The target is ribonuclease P protein component 1 from Thermoprotei.

Target sequence: MKRRGSNLRYHEILGLPVRVISSIDPGIEGVEGIVVNETMKTIEIRVGEREVVTFKSGTRYRFKIPETGEVVDIDGDMLLGRPEDRVRMVLKKR

Starting antibody Fv, numbered sequentially along each chain: VH: QVQLQQPGAELVKPGASVKLSCKASGYTFNYFLINWVKQRPGQGLEWIGNIKPQNGKIHYNEKFKNKATLTVDTSSSTAYMQLSSLTSDDSAVYYCANIAGSDVYWGQGTLVTVSA VL: DIVMTQAAPSVPVTPGESVSISCRSSKSLTHPDGITLLYWFLQRPGQSPQLLIYRGSNRASGVPDRFSGSGSGTAFTLRISRVEAEDVGVYYCLQTLQYPMTFGAGTKLELK

In silico complex, binder last:
């Protein structure tokens, strides 16, 4: 299934350009870079030489999808869980 | 490597002003808050305020709103804090810091000594 | 303003002992989704503060596993098992939930 704005929550986000639009943690708000790791509860963003661990809950992300050029704003709560588990949820819906 | 470089010391007279610098290197300056923290000799840490270089937005601790002025120069990746109307109570070490979850860096601090 | 209280200004310790350092806040630091906006820092003599714990319980990179953070709501604990000589310094908690950000007054860990 091709990665699009409407289904991004069900795909692996590793390697995507990302920006933190807002967060309950003021220290990470506005950071921008590339997703380099993802866990059940976190997204790690590389910003130059720095790597910032962000918690999905309480954070809103903006992703850019290179395949389509789409820019997608997603609440981190919608990204909770491991990427492989989110893919299984898509398969169950079908 | 990420660094926040601060001058080691400033000697100033009562009633004067001083402008402290915090030069960032090794990262994209615009994306990280610069926090300023005061520590009097033998005392604890006190948060002064912060500035977001990306948009210039500032938050001050009300205690310091009429004492400190925060600015940035994004072309030189440098944050500044000006302290005005200096008194002996302003004698302290002043730190700049990024505090971004797991990603935290402190400058070495500037010792400001207010002496006649 | 959120007041951060570290009730013990100093804690004497013998190397090899385990100790706990407490921090209390005047307001809950735990967001409804369970995230706690609390940091622990160590300031060794003559040095800048360094990060030990972020978000209440997460060890920063390079911090030994003998350091652990716990607590929620308004009561928080930093535990140090098997204290070593290099652990001497002042420990500060910091809340970042609400502006102004506020530190506790610090707890000095001293060798007996």

All structures and binding changes here are computed predictions, not measurements.

Q: Do heavy Leu33 to Phe and light Arg55 to Glu sacrifice binding strength?

A: Yes, predicted strength falls. Heavy Leu33 rests on target Pro26 and light Arg55 on target Phe55. The mutant cannot be placed reliably, and either the added bulk or the reversed charge could be responsible.

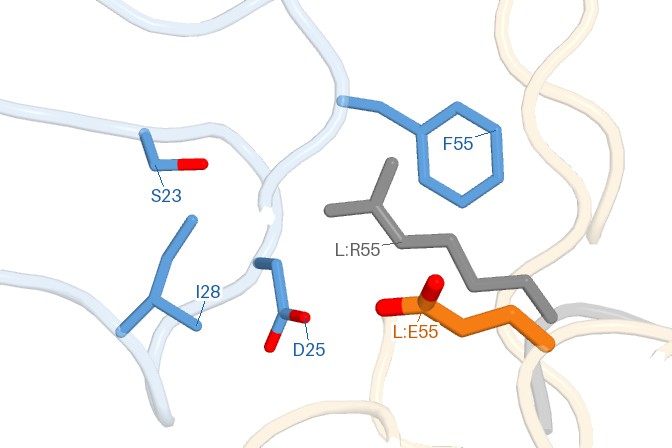
Light Arg55 to Glu near target Asp25 and Phe55, with the old side chain gray, the new one orange and the target blue. Each close-up shows one of several predicted models, with close polar atoms joined by dashes; the text follows the consensus of the predictions, so the two can differ.

Q: Does heavy Tyr27 to Leu improve binding to the target?

A: No, it makes predicted binding worse. This CDR-H1 tyrosine lies against target Arg50. The mutant's position is uncertain, but leucine plausibly lacks the flat aromatic face that suits an arginine.

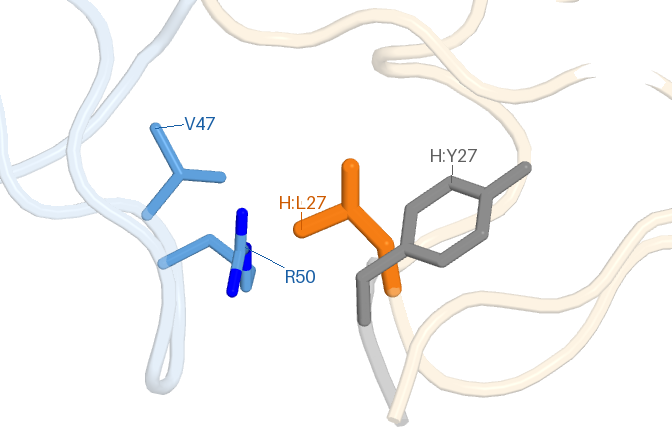
Heavy Tyr27 to Leu, with target Val47 and Arg50.

Q: How would binding shift with heavy Asn98 to Arg and heavy Ser102 to Glu?

A: It is predicted to weaken. In CDR-H3, Asn98 hydrogen-bonds to target Arg50, and Ser102 to the backbone of target Val53. No dependable complex emerges. Setting one arginine beside another may be costly, though the glutamate could also contribute.

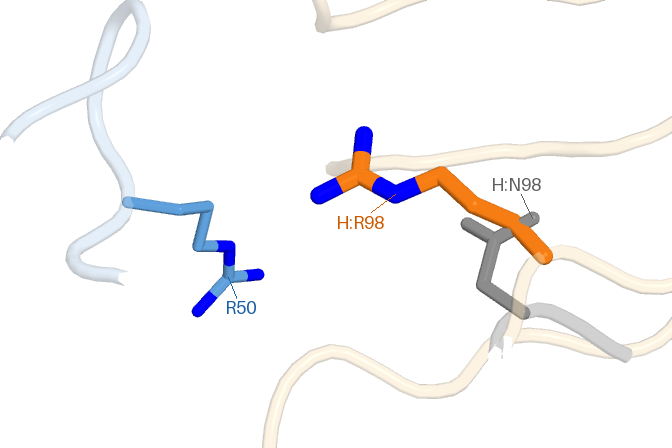
Heavy Asn98 to Arg, with target Arg50.

Q: What impact do heavy Ile99 to Lys and light Leu37 to Arg have on binding?

A: Predicted strength decreases sharply. Heavy Ile99 only grazes target Gly27, while light Leu37 sits against target Ile24 and Asp25. The mutant has no clear binding mode; perhaps long, charged side chains fit poorly in one or both hydrophobic positions.

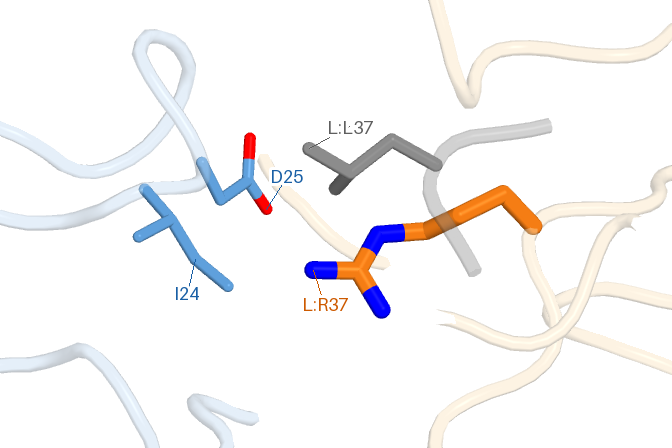
Light Leu37 to Arg, with target Ile24 and Asp25.

Q: Does the light Leu37 to Phe mutant gain or lose affinity?

A: It loses predicted affinity, and its placement is uncertain. Phenylalanine keeps this CDR-L1 position hydrophobic, so the space beside target Ile24 and Asp25 may be too tight for a ring.

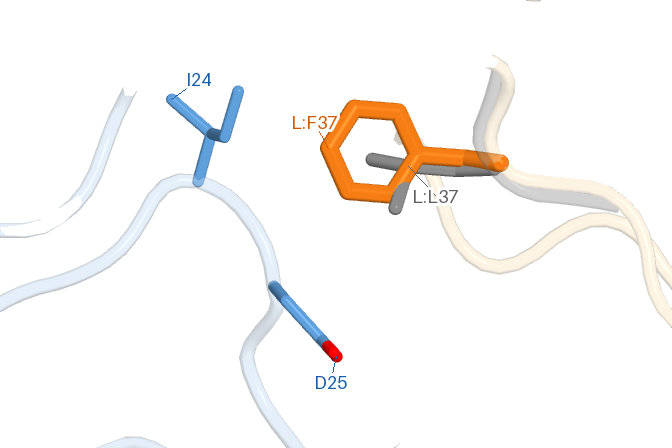
Light Leu37 to Phe beside target Ile24 and Asp25.

Q: Does heavy Tyr105 to Trp sacrifice binding strength?

A: No, predicted strength is roughly preserved. Tyrosine leans on target Arg50 and tryptophan only brushes it, which suggests that this contact has some slack. The starting sequence remains the working design.

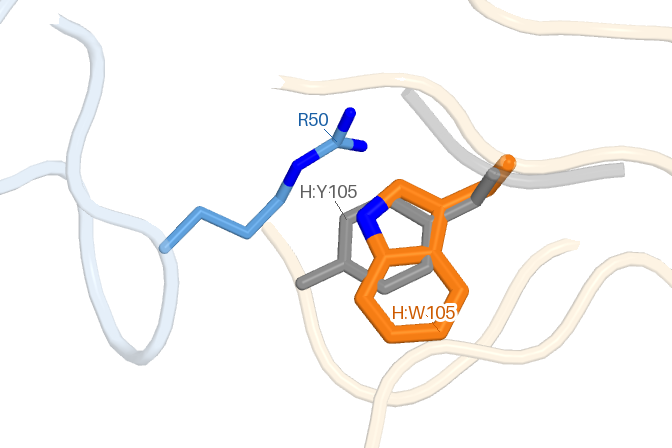
Heavy Tyr105 to Trp, with target Arg50.

Q: Do heavy Asp103 to Ser, light Leu37 to Ile and light Met101 to Phe improve binding?

A: Yes, predicted binding improves, and all three enter the working design. Heavy Ser103 gives up aspartate's salt bridge to target Arg50 but hydrogen-bonds to it through both backbone and side chain. Light Ile37 keeps leucine's contacts, and light Phe101 presses on target Pro26, which methionine hardly reached.

Light Tyr39 also gains a hydrogen bond to target Asp25 and light Tyr99 meets target Pro26, while heavy Tyr31 loses its bond to target Glu32. Aromatic rings suit proline, but no single substitution can take the credit.

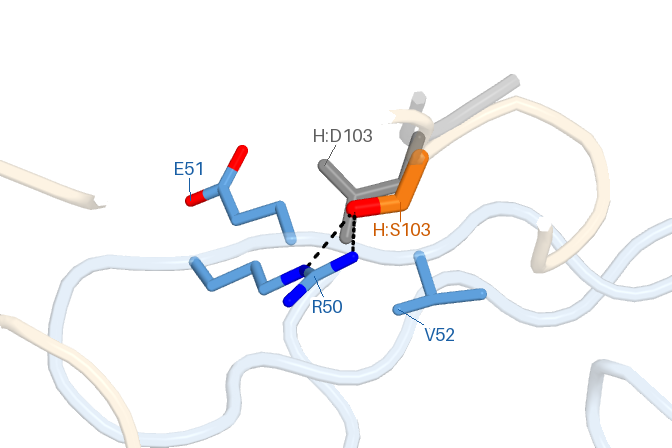
Heavy Asp103 to Ser, with target Arg50, Glu51 and Val52.

Q: How would binding shift with heavy Ser102 to Asn?

A: It is predicted to strengthen, and the working design keeps Asn102. Serine bonds to the backbone of target Val53. Asparagine retains that bond, adds one to the backbone of target Glu51 and rests on target Val52. Its amide both donates and accepts hydrogen bonds, probably a good match for an exposed strand edge.

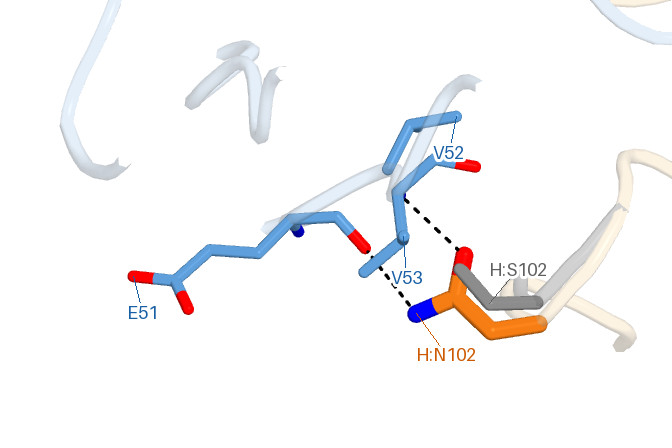
Heavy Ser102 to Asn, with target Glu51, Val52 and Val53.

Q: What impact do heavy Thr28 to Ile and heavy Tyr31 to Phe have on binding?

A: Predicted strength increases, and both are carried forward. Ile28, like threonine, skims target Val47, and now also target Gly48. Phe31 keeps tyrosine's contacts with target Glu32 and Val47 and adds target Val31. With the tyrosine's hydrogen bond already gone, a plain ring may suit these valines better, although the pair is not separated. Light Asp33 also gains a bond to target Ser57.

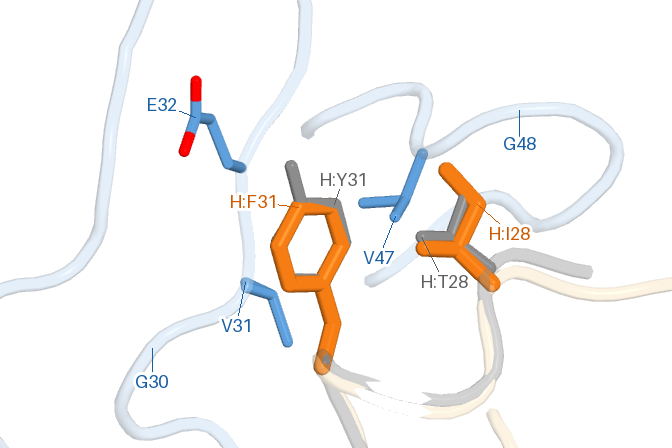
Heavy Tyr31 to Phe and Thr28 to Ile, with target Val31, Glu32, Val47 and Gly48.

Q: Does the mutant with heavy Tyr105 to Phe and light Thr96 to Asn gain or lose affinity?

A: It loses predicted affinity. Heavy Phe105 still meets target Arg50 and light Asn96 still bonds to target Asp25, so the direct contacts do not explain the result. Elsewhere, hydrogen bonds from heavy Gln54 to target Arg19 and from light Asp33 to target Ser57 disappear.

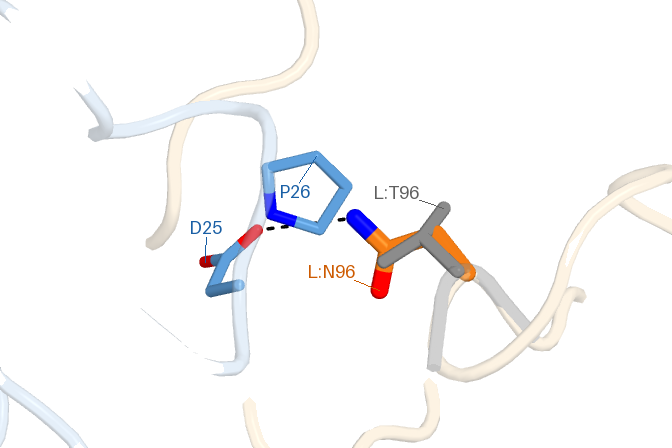
Light Thr96 to Asn, with target Asp25 and Pro26.

Q: Does heavy Leu33 to Pro sacrifice binding strength?

A: Yes, the predicted loss is large. Leucine's packing on target Pro26 dwindles to a light touch, and heavy Lys52 loses its bond to the backbone of target Glu29. Proline probably reaches too little of this surface and may distort the binder's backbone.

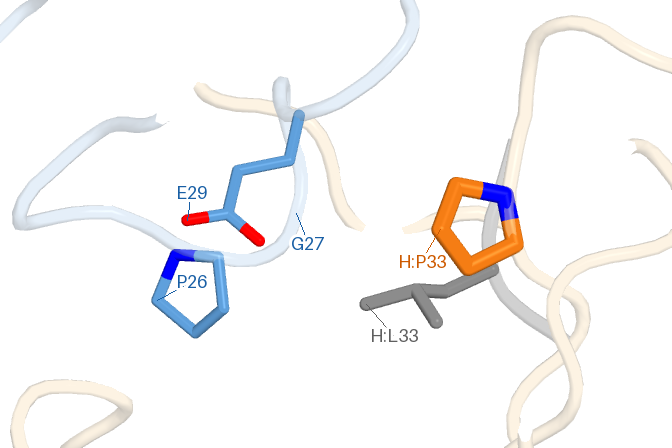
Heavy Leu33 to Pro, with target Pro26, Gly27 and Glu29.

Q: Do heavy Tyr27 to Leu, heavy Leu33 to Gln and heavy Ile58 to Thr improve binding?

A: No, they make predicted binding worse. Leu27 abandons target Arg50, while Gln33 trades packing on target Pro26 for backbone hydrogen bonds. Heavy position 58 has no lasting contact either way. Leu27 is a likely contributor, since it also hurts alone.

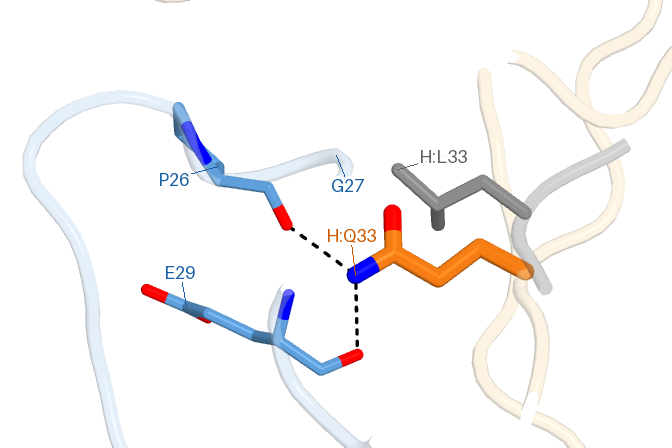
Heavy Leu33 to Gln, with target Pro26, Gly27 and Glu29.

Q: How would binding shift with heavy Phe32 to Val, light Tyr39 to Arg and light Tyr54 to Phe?

A: It is predicted to weaken greatly. Heavy Phe32 nestles among target Val31, Val47, Arg50 and Val52, light Tyr39 bonds to target Asp25, and light Tyr54 grazes target Val53. The mutant yields no trustworthy arrangement. Valine probably underfills the ring's site, but the effects cannot be separated.

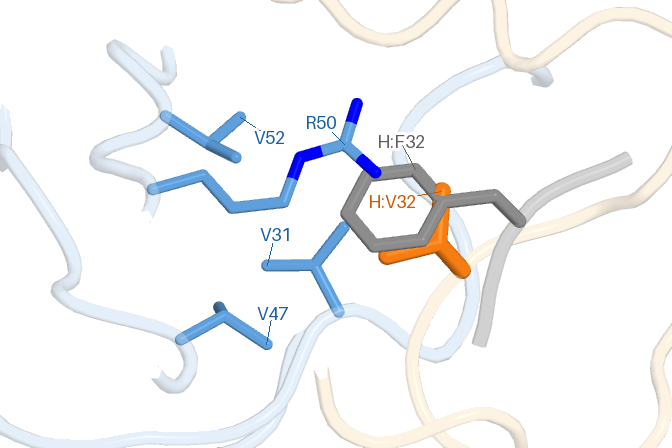
Heavy Phe32 to Val, with target Val31, Val47, Arg50 and Val52.

Q: What impact do heavy Ile28 to Leu and heavy Leu33 to Glu have on binding?

A: Predicted strength decreases steeply. Leu28 sits more firmly on target Val47 and Gly48 than isoleucine does, but Glu33 scarcely reaches target Pro26. A carboxylate near this proline and backbone carbonyls is the likelier problem, though neither substitution is tested alone.

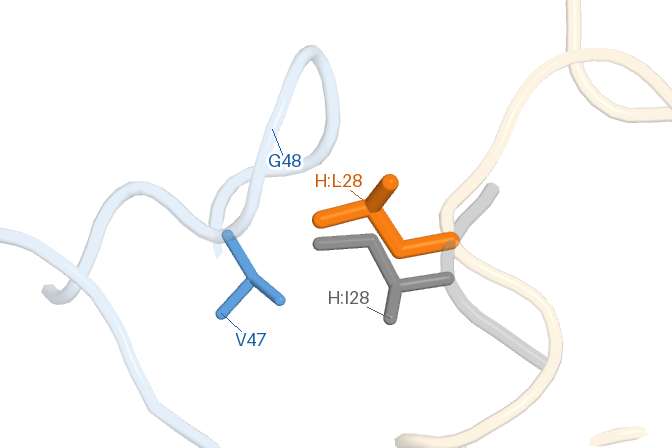
Heavy Ile28 to Leu, with target Val47 and Gly48.

Q: Does the mutant with heavy Phe31 to Gly, light Thr96 to Ser and light Phe101 to Leu gain or lose affinity?

A: It loses predicted affinity. Heavy Gly31 only skims the patch the ring covered, light Ser96 drops the bond to target Asp25, and light Leu101 leaves target Pro26. Each smaller residue gives up contact, so the cost may be shared.

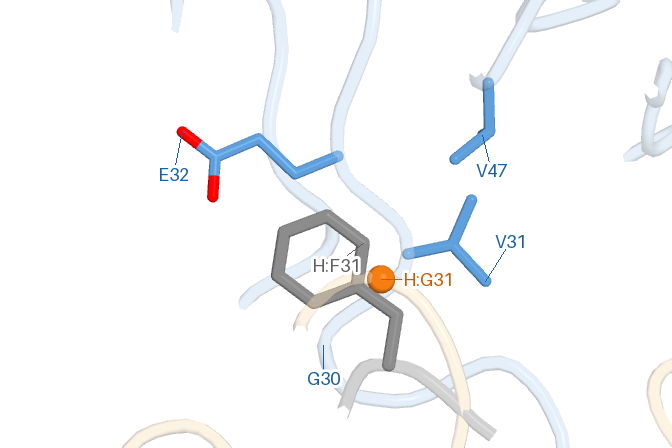
Heavy Phe31 to Gly, with target Val31, Glu32 and Val47.

Q: Do heavy Gly101 to Ala, light Tyr54 to His and light Tyr99 to His sacrifice binding strength?

A: Yes, predicted strength drops. Heavy Ala101, like glycine, brushes target Asp25 and Ile28; light His54 loses a faint contact with target Val53; light His99 stays on target Pro26. These small differences explain little, though light Ile37 also slips off target Asp25 and Phe55.

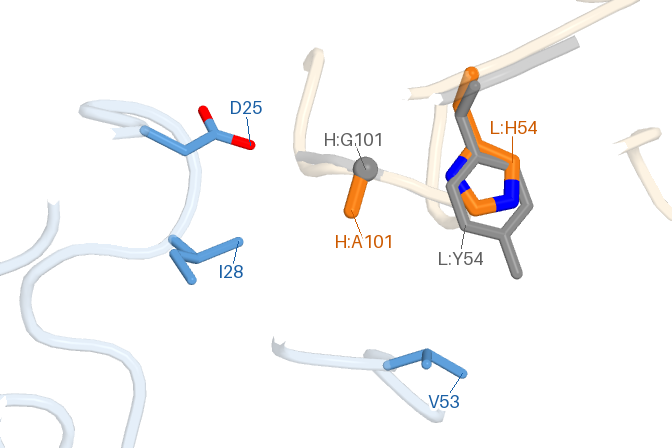
Heavy Gly101 to Ala and light Tyr54 to His, with target Asp25, Ile28 and Val53.

Q: Does heavy Leu33 to Gln by itself improve binding?

A: No, it is predicted to be roughly neutral, and leucine stays. Glutamine bonds to the backbone of target Pro26 and Glu29 and rests on target Gly27. That seems to offset losing leucine's packing and the heavy Lys52 bond to target Glu29.

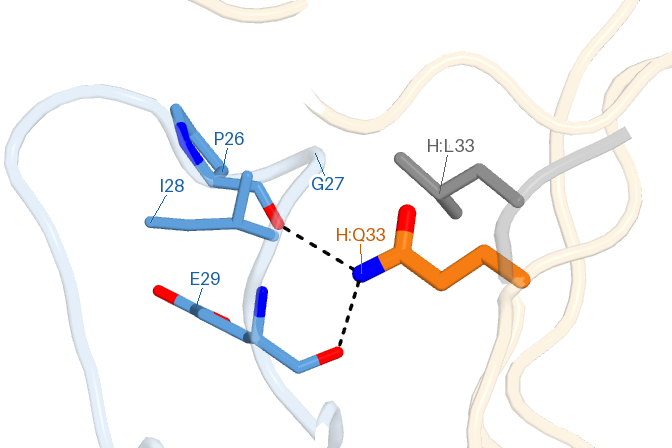
Heavy Leu33 to Gln among target Pro26, Gly27, Ile28 and Glu29.

Q: How would binding shift with light His31 to Trp and light Tyr99 to Val?

A: It is predicted to weaken. Trp31 keeps histidine's contact with target Ile24 and adds target Gly58, but Val99 loses the ring's contact with target Pro26. Heavy Asn102 also releases target Glu51. These losses may outweigh the added contact.

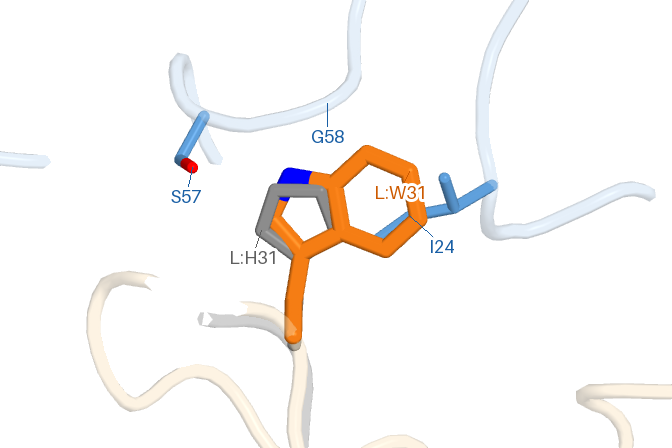
Light His31 to Trp, with target Ile24, Ser57 and Gly58.

The best design carries heavy Ile28, Phe31, Asn102 and Ser103 with light Ile37 and Phe101. It is predicted to bind far better than the start, with a confidently modelled interface.

Final sequence: VH: QVQLQQPGAELVKPGASVKLSCKASGYIFNFFLINWVKQRPGQGLEWIGNIKPQNGKIHYNEKFKNKATLTVDTSSSTAYMQLSSLTSDDSAVYYCANIAGNSVYWGQGTLVTVSA VL: DIVMTQAAPSVPVTPGESVSISCRSSKSLTHPDGITILYWFLQRPGQSPQLLIYRGSNRASGVPDRFSGSGSGTAFTLRISRVEAEDVGVYYCLQTLQYPFTFGAGTKLELK

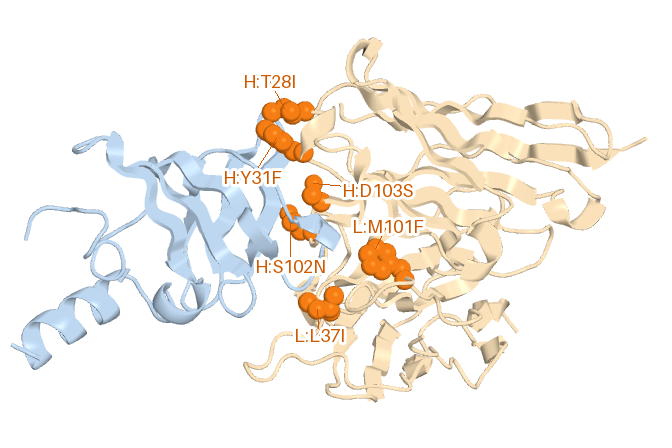
The final complex, with the target pale blue, the binder pale orange and the substituted side chains as orange spheres.

The predictions favor surrounding target Arg50 with aromatic rings (heavy Tyr27, Phe32 and Tyr105) and neutral hydrogen-bonding residues (heavy Asn98 and Ser103); a salt bridge appears unnecessary. They favor phenylalanines at heavy 31 and 32 over target Val31 and Val47, and asparagine at heavy 102 along the backbone of target Glu51 and Val53.

Around target Pro26, they favor rings at light 99 and 101, and leucine or glutamine at heavy 33. Target Asp25 is served by hydroxyls from light Tyr39 and Thr96, with a compact aliphatic residue at light 37 beside target Ile24. The predictions argue against proline at heavy 33, a ring at light 37 and leucine at heavy 27. On evidence from combined substitutions, they also discourage shrinking the other contact rings or introducing charges at these closely packed positions.